# Designing a minibinder against a ToxN/AbiQ toxin

The target is a ToxN/AbiQ family toxin from a Bacillota type III toxin-antitoxin system, possibly a single domain of the protein.

Target sequence: MATKFKVYKLSKEFYQVCDWSVYNIPVKNGRPTLLLVLNDEKFPDSYCCIPISKDDDKNGKYRELSRTKKDLVHHVPEISKYDNYLLIQNMFFVHKDFIGDPFEVEGIEVEIKNEKRQREITKKVKKVDALLKKGTLKYVPREEVFKRQLQYLEEKKRTLSTV

The site combines a lysine-rich stretch around Arg67 to Leu72 with a helix and adjoining loop running from about Arg119 to Lys138. The binder is a 66-residue minibinder with three helices.

Starting binder: SMTIEEILVEVTLLAYADNPDEIFNQGMDIFDKLIDVEDAGGDPEKLQKVRKQAEKLLSDYLKQRQ

Folding the sequences together gives this model.
């Protein structure tokens, strides 16, 4: 259904699941995320979502982070005219039912098609994923975030069974 | 292409890096090299031992920066 290395918004329903701000997830509705597939049995029927953010023009926060702790963020000029970064450190898993519309810039859907760029991103994501699994890096509590989604879907399923 | 033993030497030397910010980046470079050896069919038991040692250095570095 969703395409790897394509940029999506999360559905409005995703933001109804809970208050995501307590989990280091940006709460702004419509924030673009890059979708990948990591076949992780802890997160069935899901996509690995990597938030995208433009850099702070005054401080160059993500530019500096890419220099001092490489692989935690990745520069993606493909997204828009701004200095956008994949926030690989903030990756989390989203159940397929919460993937919204493709993200568009000036009416055009955004995708990273260059195979070299895809390999670079995949390698960084796998390294950071391993460090997050081991607890060496601590950013998004990915198991708790996914658990909240499953709880919501189970409650929704029960409600619909009465109609 | 580096051998597992050569990568272990790099991990060992990394413990003495003067610049803490270099520890993280060089650690990520070491993980790239371990991935390359793994893809080439390197001994998984030896790879895991070296990987654990590199992960510990990174973990210790990150704890000191908190």
């Amino acid at each position: 259904m969703a395409t790897k290395f394509k940029v999506y918004k999360l559905s409005k329903e995703f933001y109804q699941v809970c208050d995501w701000s307590v989990y280091n997830i940006p709460v702004k509705n419509g924030r673009p995320t890059l979708l990948l597939v990591l076949n992780d049995e802890k997160f069935p029927d899901s996509y690995c979502c990597i938030p995208i953010s433009k850099d702070d023009d005054k401080n160059g926060k993500y530019r500096e982070l890419s220099r001092t702790k490489k692989d935690l963020v990745h520069h993606v000029p493909e997204i828009s005219k701004y200095d956008n970064y994949l926030l690989i450190q903030n990756m989390f898993f989203v159940h397929k039912d919460f993937i919204g519309d493709p993200f568009e810039v000036e009416g055009i859907e955004v995708e990273i098609k260059n195979e070299k760029r895809q390999r670079e991103i995949t390698k960084k994501v796998k390294k950071v994923d391993a460090l997050l699994k081991k607890g060496t890096l601590k950013y998004v509590p990915r198991e708790e975030v996914f658990k909240r989604q499953l709880q919501y879907l189970e409650e929704k399923k029960r409600t619909l069974s009465t109609v | 292409s580096m051998t597992i033993e050569e990568i272990l030497v790099e991990v060992t030397l990394l413990a003495y890096a003067d610049n803490p910010d270099e520890i993280f980046n060089q650690g990520m470079d070491i993980f790239d090299k371990l991935i390359d050896v793994e893809d080439a069919g390197g001994d998984p038991e030896k790879l895991q031992k070296v990987r654990k040692q590199a992960e510990k250095l990174l973990s210790d570095y990150l704890k000191q920066r908190q």

All structures and binding outcomes here are computed predictions, not measurements. Each mutant is made from, and compared with, the best design so far, called the incumbent. Replacements are always in the binder, and target residues are marked as such.

## Helix 2 and the periphery

What happens with Thr12 to Ile, Asp21 to Asn and Gln64 to Leu? Asp21 grazes target Thr68, and the other two have no stable target contact.

Result: Predicted binding is essentially unchanged, and the starting design stays. Asn21 only brushes target Thr68 and Lys69, while Ile12 and Leu64 engage nothing.

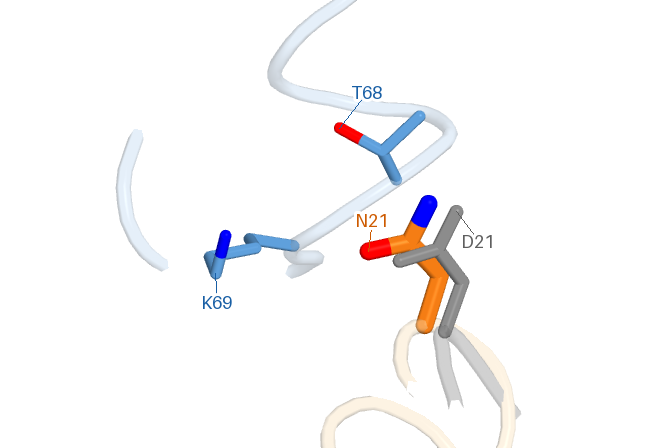
Asp21 to Asn beside target Thr68 and Lys69, with the old side chain gray, the new one orange and target residues blue. Each close-up shows one of several predicted models, with close polar atoms joined by dashes; the discussion ignores those that don't recur across predictions.

Glu22, in helix 2, has no lasting contact with the target. What does Glu22 to Lys do?

Result: The mutant is a better predicted binder and becomes the incumbent. Lys22 makes no lasting contact either, so the contacts leave the gain unexplained.

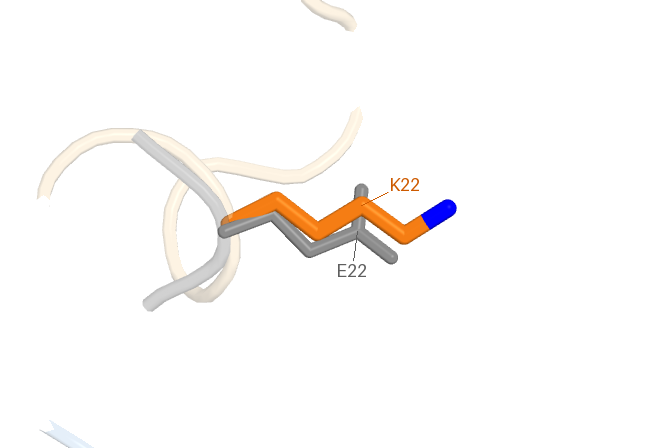
Glu22 to Lys, with no target residue close enough to draw.

How do Asn25 to Leu, Gln48 to Ile and Leu58 to Arg fare together? Asn25 hydrogen-bonds to the backbone of target Arg67 and Lys70, Leu58 rests on target Leu131, and Gln48 has no steady partner.

Result: The modelled interface deteriorates sharply, with no reliable placement of the binder. Leucine cannot make the amide's hydrogen bonds, and arginine brings positive charge to a hydrophobic contact among lysines. Either could be responsible.

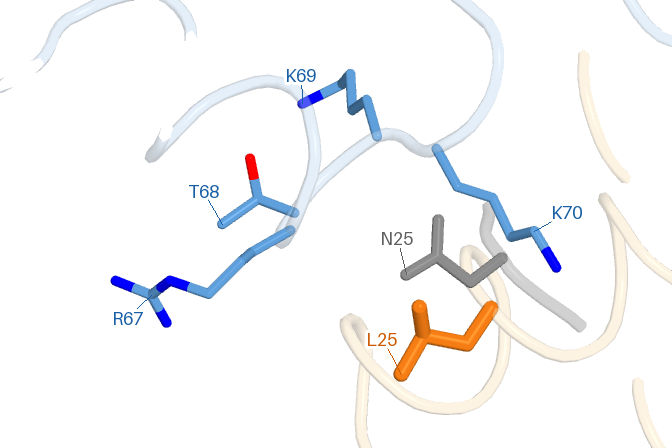
Asn25 to Leu, overlaid on the incumbent's pose, with target Arg67 to Lys70.

Asp32 lies against target Lys123 and Lys127, forming a salt bridge with the latter, and Leu62 touches target Thr136. What follows from Asp32 to Tyr with Leu62 to Thr?

Result: This is a far poorer predicted binder, whose position is uncertain. Losing an acid between two lysines is a plausible cause, though the smaller residue at 62 may contribute.

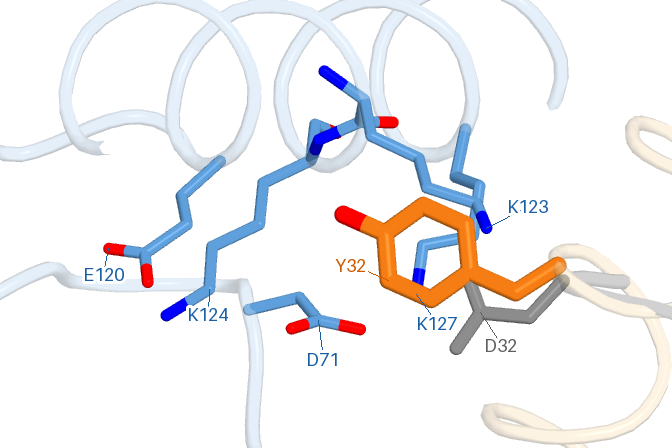
Asp32 to Tyr, overlaid on the incumbent's pose, near target Asp71, Lys123 and Lys127.

## Helix 3 and its neighbors

What about Ile35 to Leu, Glu55 to Asn and Ser59 to Leu? Ile35 sits against target Lys123 and Lys127, Glu55 meets target Lys134, and Ser59 skims target Thr136.

Result: The mutant is predicted to bind more weakly. Asn55 keeps its partner and Leu59 settles against target Thr136, but Leu35 loses its contacts. Binder Asp36 also loses its salt bridge to target Lys123, and binder Asp29 comes near the like-charged target Asp71. A looser helix 2 probably outweighs the added contact.

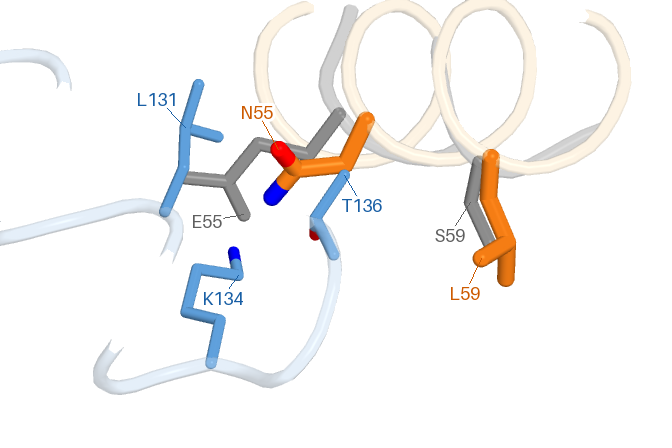
Glu55 to Asn and Ser59 to Leu, with target Leu131, Lys134 and Thr136.

Gln48, in helix 3, makes no stable target contact. Does Gln48 to Trp matter?

Result: The modelled interface is about as good as before, and the incumbent stays. Even this large ring finds no steady partner.

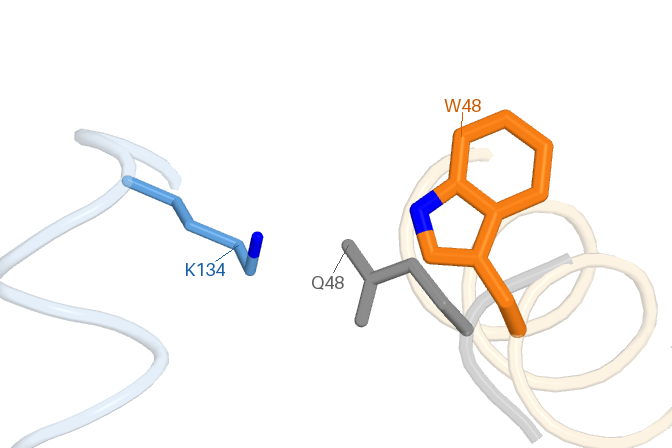
Gln48 to Trp near target Lys134.

Tyr61 only brushes target Lys69. What is the effect of Tyr61 to His?

Result: Predicted binding holds level, so the replacement is not kept. His61 gives up the faint contact, which apparently counts for little.

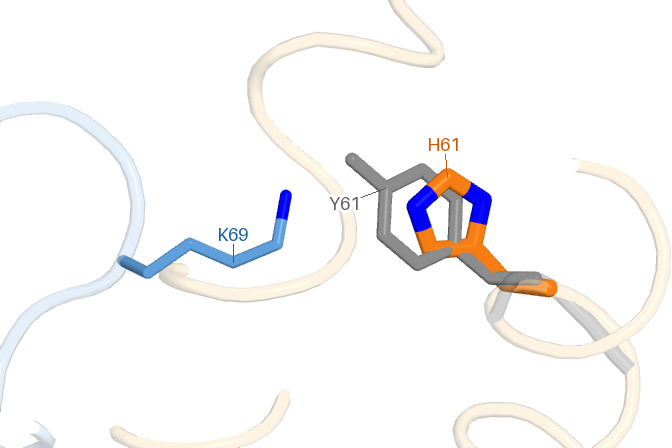
Tyr61 to His near target Lys69.

How does a mutant with Asn25 to Gln, Asp29 to Glu and Glu55 to Tyr compare? Asn25 bonds to the target backbone, Asp29 pairs with target Lys70, and Glu55 contacts target Lys134.

Result: It is predicted to bind much more weakly, and no dependable pose emerges. The first two replacements preserve chemistry but add a carbon, which may misplace closely fitted polar groups. Tyr55 cannot be ruled out as the cause.

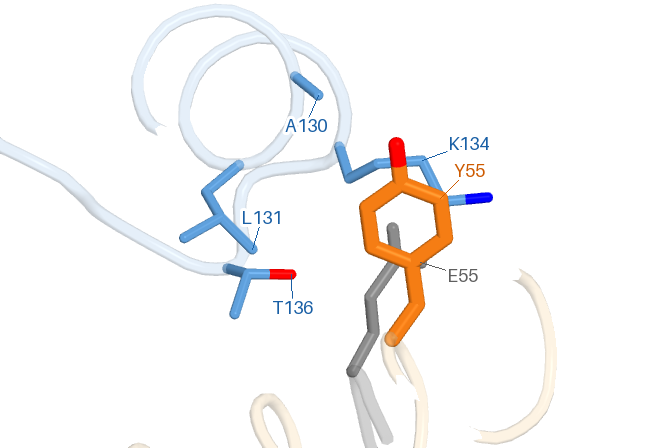
Glu55 to Tyr, with target Ala130, Leu131, Lys134 and Thr136.

## Across the three helices

What comes of Glu5 to Gln, Thr12 to Ile and Asp21 to Asn? The first two positions, in helix 1, have no steady partners, and Asp21 grazes target Thr68.

Result: The modelled interface improves greatly, and this mutant takes over as incumbent. The binder shifts so that Ile12 meets target Leu131, binder Val9 meets target Ala130, Leu131 and Lys134, and Gln5 brushes target Ala130. Asn21 rests on target Thr68 and hydrogen-bonds to target Lys69. Binder Glu55 and Leu62 lose contacts, and binder Phe31 leaves target Leu131.

Helix 1 seems to cover this largely nonpolar patch better. Ile12 and Asn21 brought no gain in the first mutant, which had Leu64 and lacked Gln5 and Lys22, so their value appears to depend on context.

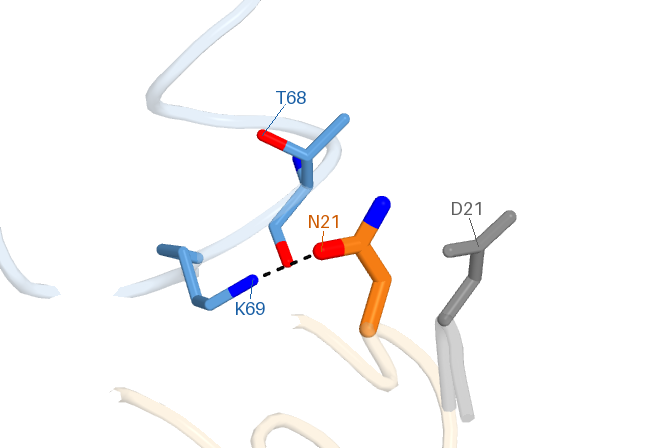
Asp21 to Asn, with target Thr68 and Lys69.

Gln64, near the end of helix 3, has no steady partner. What does Gln64 to Leu do alone?

Result: Predicted binding hardly moves, and Gln64 stays. The leucine also remains clear of the target.

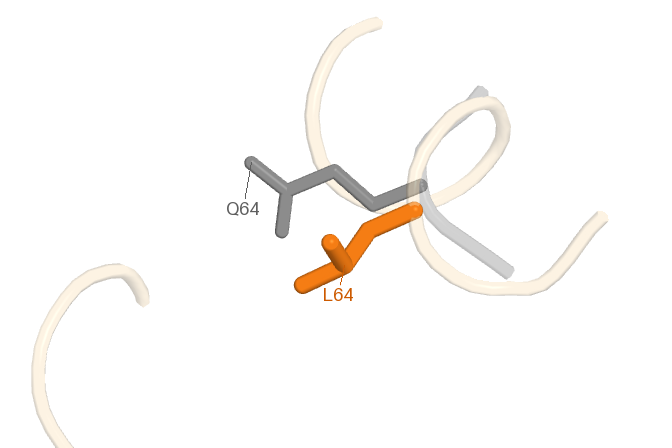
Gln64 to Leu, with no target residue within drawing range.

Phe24 nestles against target Lys69 and Leu72. How does Phe24 to Glu fare?

Result: The mutant is a much poorer predicted binder and cannot be placed with confidence. Although an acid might seem suited to a lysine, this spot probably needs a nonpolar surface against the leucine and the lysine's carbon chain.

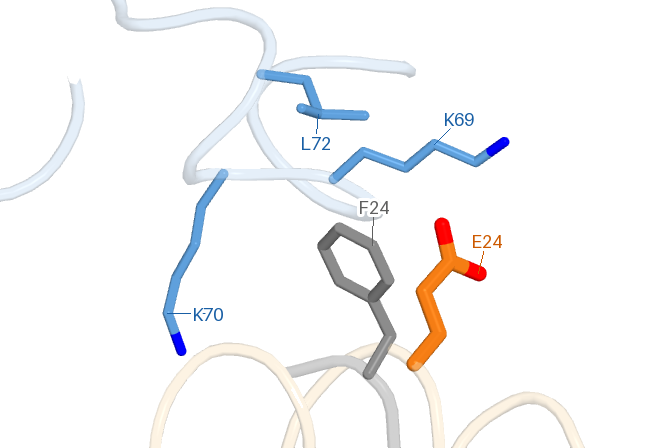
Phe24 to Glu, with target Lys69, Lys70 and Leu72.

Ser59 now has no stable target contact. Does Ser59 to Ala change anything?

Result: The prediction is much the same, and the incumbent stands. Ala59 likewise lies outside the interface.

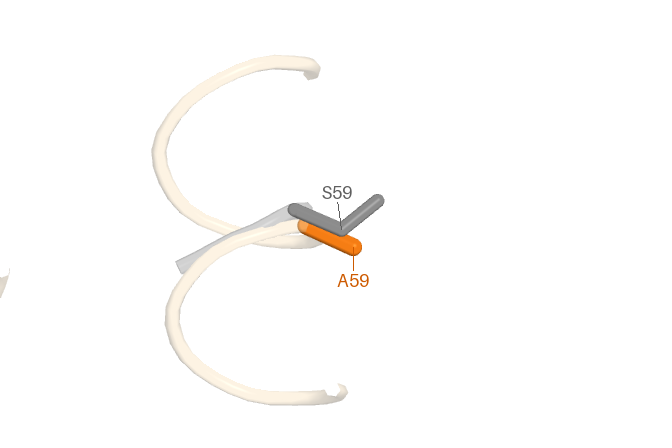
Ser59 to Ala, with no target residue near enough to show.

What happens with Gln5 to Phe, Val9 to Trp and Asp36 to Tyr? Gln5 skims target Ala130, Val9 covers target Ala130, Leu131 and Lys134, and Asp36 forms salt bridges with target Arg119 and Lys123.

Result: The modelled interface deteriorates greatly. Phe5 reaches target Ala130 and Lys134, and Trp9 meets target Leu131, Lys134 and Thr136, but Tyr36 engages nothing. Binder Leu13 and Phe31 lose contacts, and binder Met28 loses its backbone hydrogen bond to target Lys127. Both the added bulk and the missing acid may be at fault.

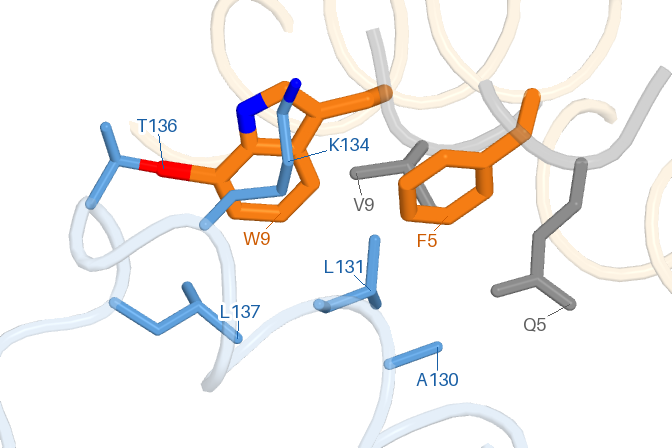
Val9 to Trp and Gln5 to Phe, with target Ala130, Leu131, Lys134, Thr136 and Leu137.

## The center of the interface and its flanks

Phe24 contacts target Lys69 and Leu72. What is the effect of Phe24 to Trp?

Result: Binding is predicted to be far weaker. Trp24 keeps both partners, adds target Leu131 and Leu137, and hydrogen-bonds to the backbone of target Lys70. However, the binder shifts and its Val9 loses its hold on the target. The larger ring probably gains local contacts at the expense of helix 1.

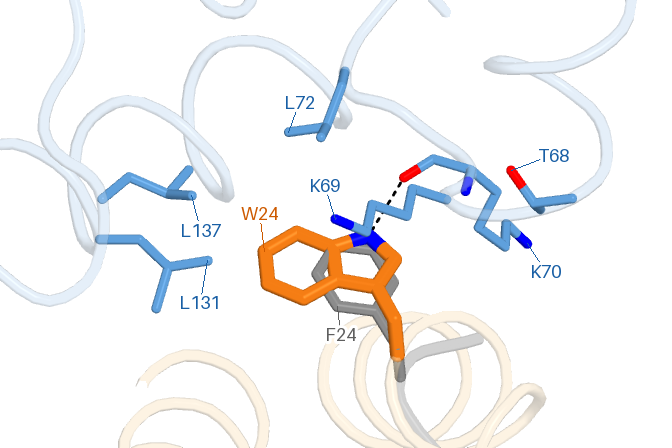
Phe24 to Trp, with target residues including Lys69, Lys70, Leu72, Leu131 and Leu137.

Phe31 lies against target Lys127 and Ala130. What does Phe31 to Gln do?

Result: The mutant is a far poorer predicted binder, with no trustworthy pose. A flexible polar side chain presumably cannot replace the ring's nonpolar contact with the target helix.

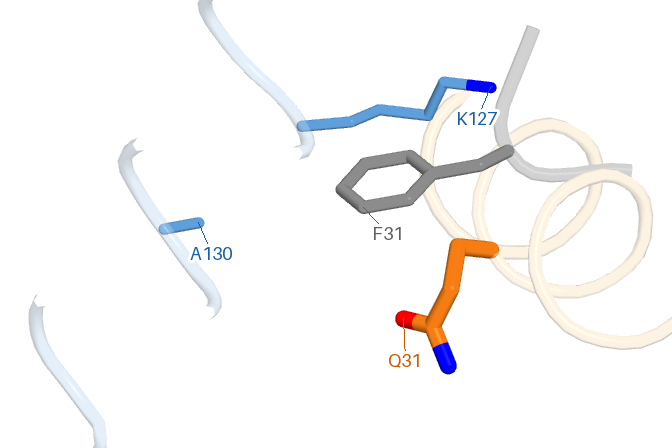
Phe31 to Gln, with target Lys127 and Ala130.

How do Asn21 to Gln, Asp29 to Glu and Asp36 to Ser compare? Asn21 touches target Thr68 and bonds to target Lys69, Asp29 pairs with target Lys70, and Asp36 with target Arg119 and Lys123.

Result: The modelled interface deteriorates. Gln21 still touches target Thr68 but loses the hydrogen bond, Glu29 meets target Lys70 without a salt bridge, and Ser36 merely grazes target Lys123. Binder Asp32 picks up target Lys70, while binder Asp39 loses target Arg119. The net loss of polar pairings is the likely cost.

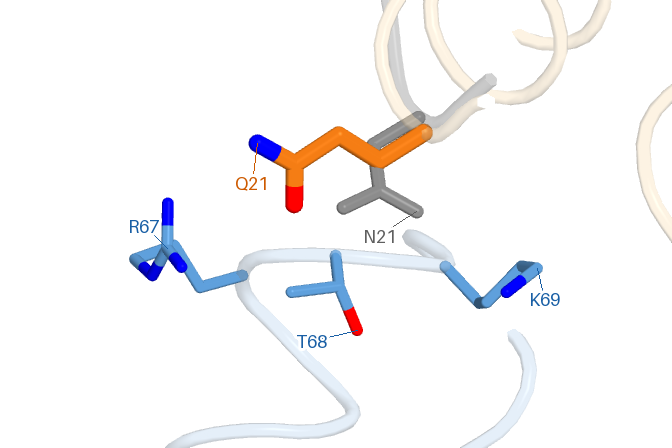
Asn21 to Gln, with target Arg67, Thr68 and Lys69.

Tyr16 contacts target Lys69 and Leu137 and hydrogen-bonds to target Tyr139, while Phe31 meets target Lys127 and Ala130. What follows from Tyr16 to Gln with Phe31 to Pro?

Result: Predicted binding is much weaker, and the binder's placement is unresolved. Two aromatic contacts disappear and proline may disrupt helix 2, so the role of Tyr16 is not isolated.

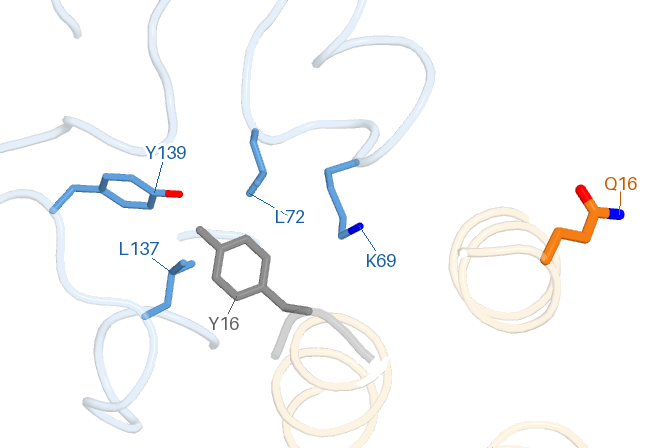
Tyr16 to Gln, overlaid on the incumbent's pose, with target Lys69, Leu72, Leu137 and Tyr139.

Neither Ala17 in helix 1 nor Ile23 in helix 2 steadily touches the target. What about Ala17 to Lys with Ile23 to Thr?

Result: This mutant is predicted to bind more tightly and becomes the incumbent. Neither new residue makes a steady contact, so the reason is not visible at the interface.

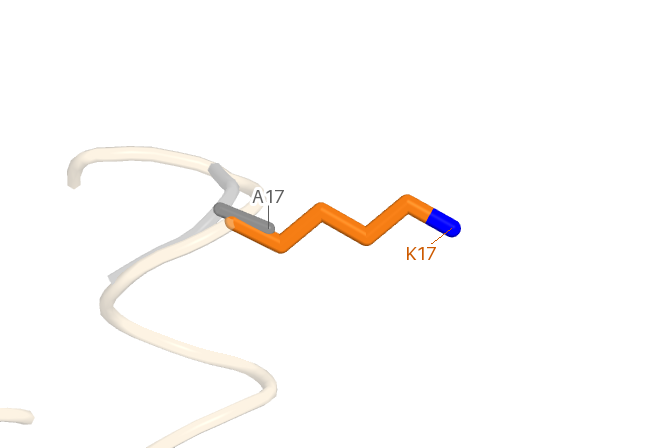
Ala17 to Lys, with no target residue close enough to appear.

What comes of Val9 to Met, Asn25 to Trp and Phe31 to Trp? Val9 covers target Ala130, Leu131 and Lys134, Asn25 bonds to the backbone of target Arg67 and Lys70, and Phe31 meets target Lys127 and Ala130.

Result: It is a far poorer predicted binder. Met9 keeps the same partners, and Trp31 adds target Leu131. Trp25 trades the original hydrogen bonds for one to the backbone of target Thr68. Binder Leu13 loses target Leu131 and Lys134, and binder Tyr16 loses target Lys69, suggesting that the combined bulk displaces helix 1.

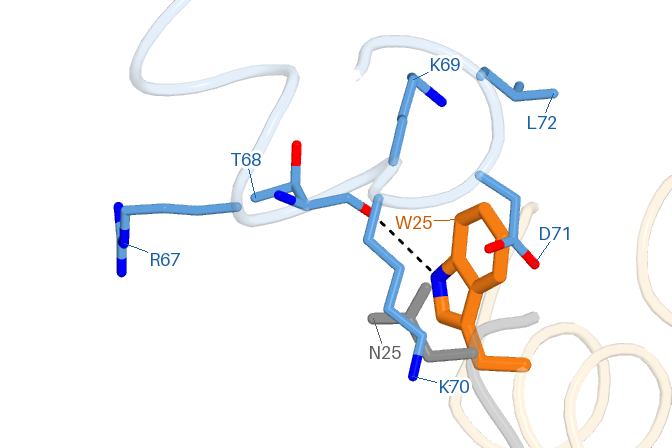
Asn25 to Trp, with target Arg67 to Leu72.

## The whole interface

The best design carries Glu5 to Gln, Thr12 to Ile, Ala17 to Lys, Asp21 to Asn, Glu22 to Lys and Ile23 to Thr. It is a far better predicted binder than the start, with a confidently modelled interface.

Final binder: SMTIQEILVEVILLAYKDNPNKTFNQGMDIFDKLIDVEDAGGDPEKLQKVRKQAEKLLSDYLKQRQ

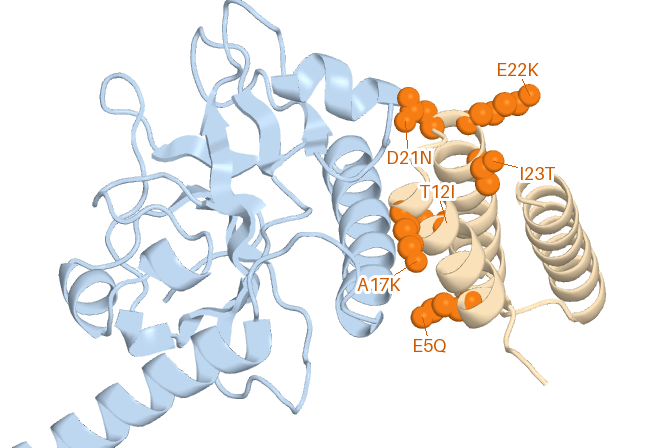
The final complex, with the target pale blue, the binder pale orange and side chains that differ from the start as orange spheres.

The predictions favor a closely fitted nonpolar center. Binder Val9, Ile12, Leu13 and Met28 gather around target Leu131, while Tyr16, Phe24, Phe31 and Ile35 lie against the target's nonpolar residues and lysine stems. Single replacements support phenylalanine at 24 and 31 most directly.

At the edges, the predictions favor short polar side chains. Binder Asn19 and Asn21 bond to target Lys69, and binder Asn25 to the nearby target backbone. Aspartates at binder positions 29, 32, 36 and 39 pair with target Lys70, Lys127, Lys123 and Arg119. The evidence for these polar positions comes from combined replacements and modelled contacts.

The changes to avoid, in these models, are polar substitutes for the central rings, loss of the acids, longer side chains at the fitted hydrogen bonds, and bulk that unseats helix 1. Helix 3 positions 48, 59, 61 and 64 appear tolerant but offer no predicted gain from the replacements tried.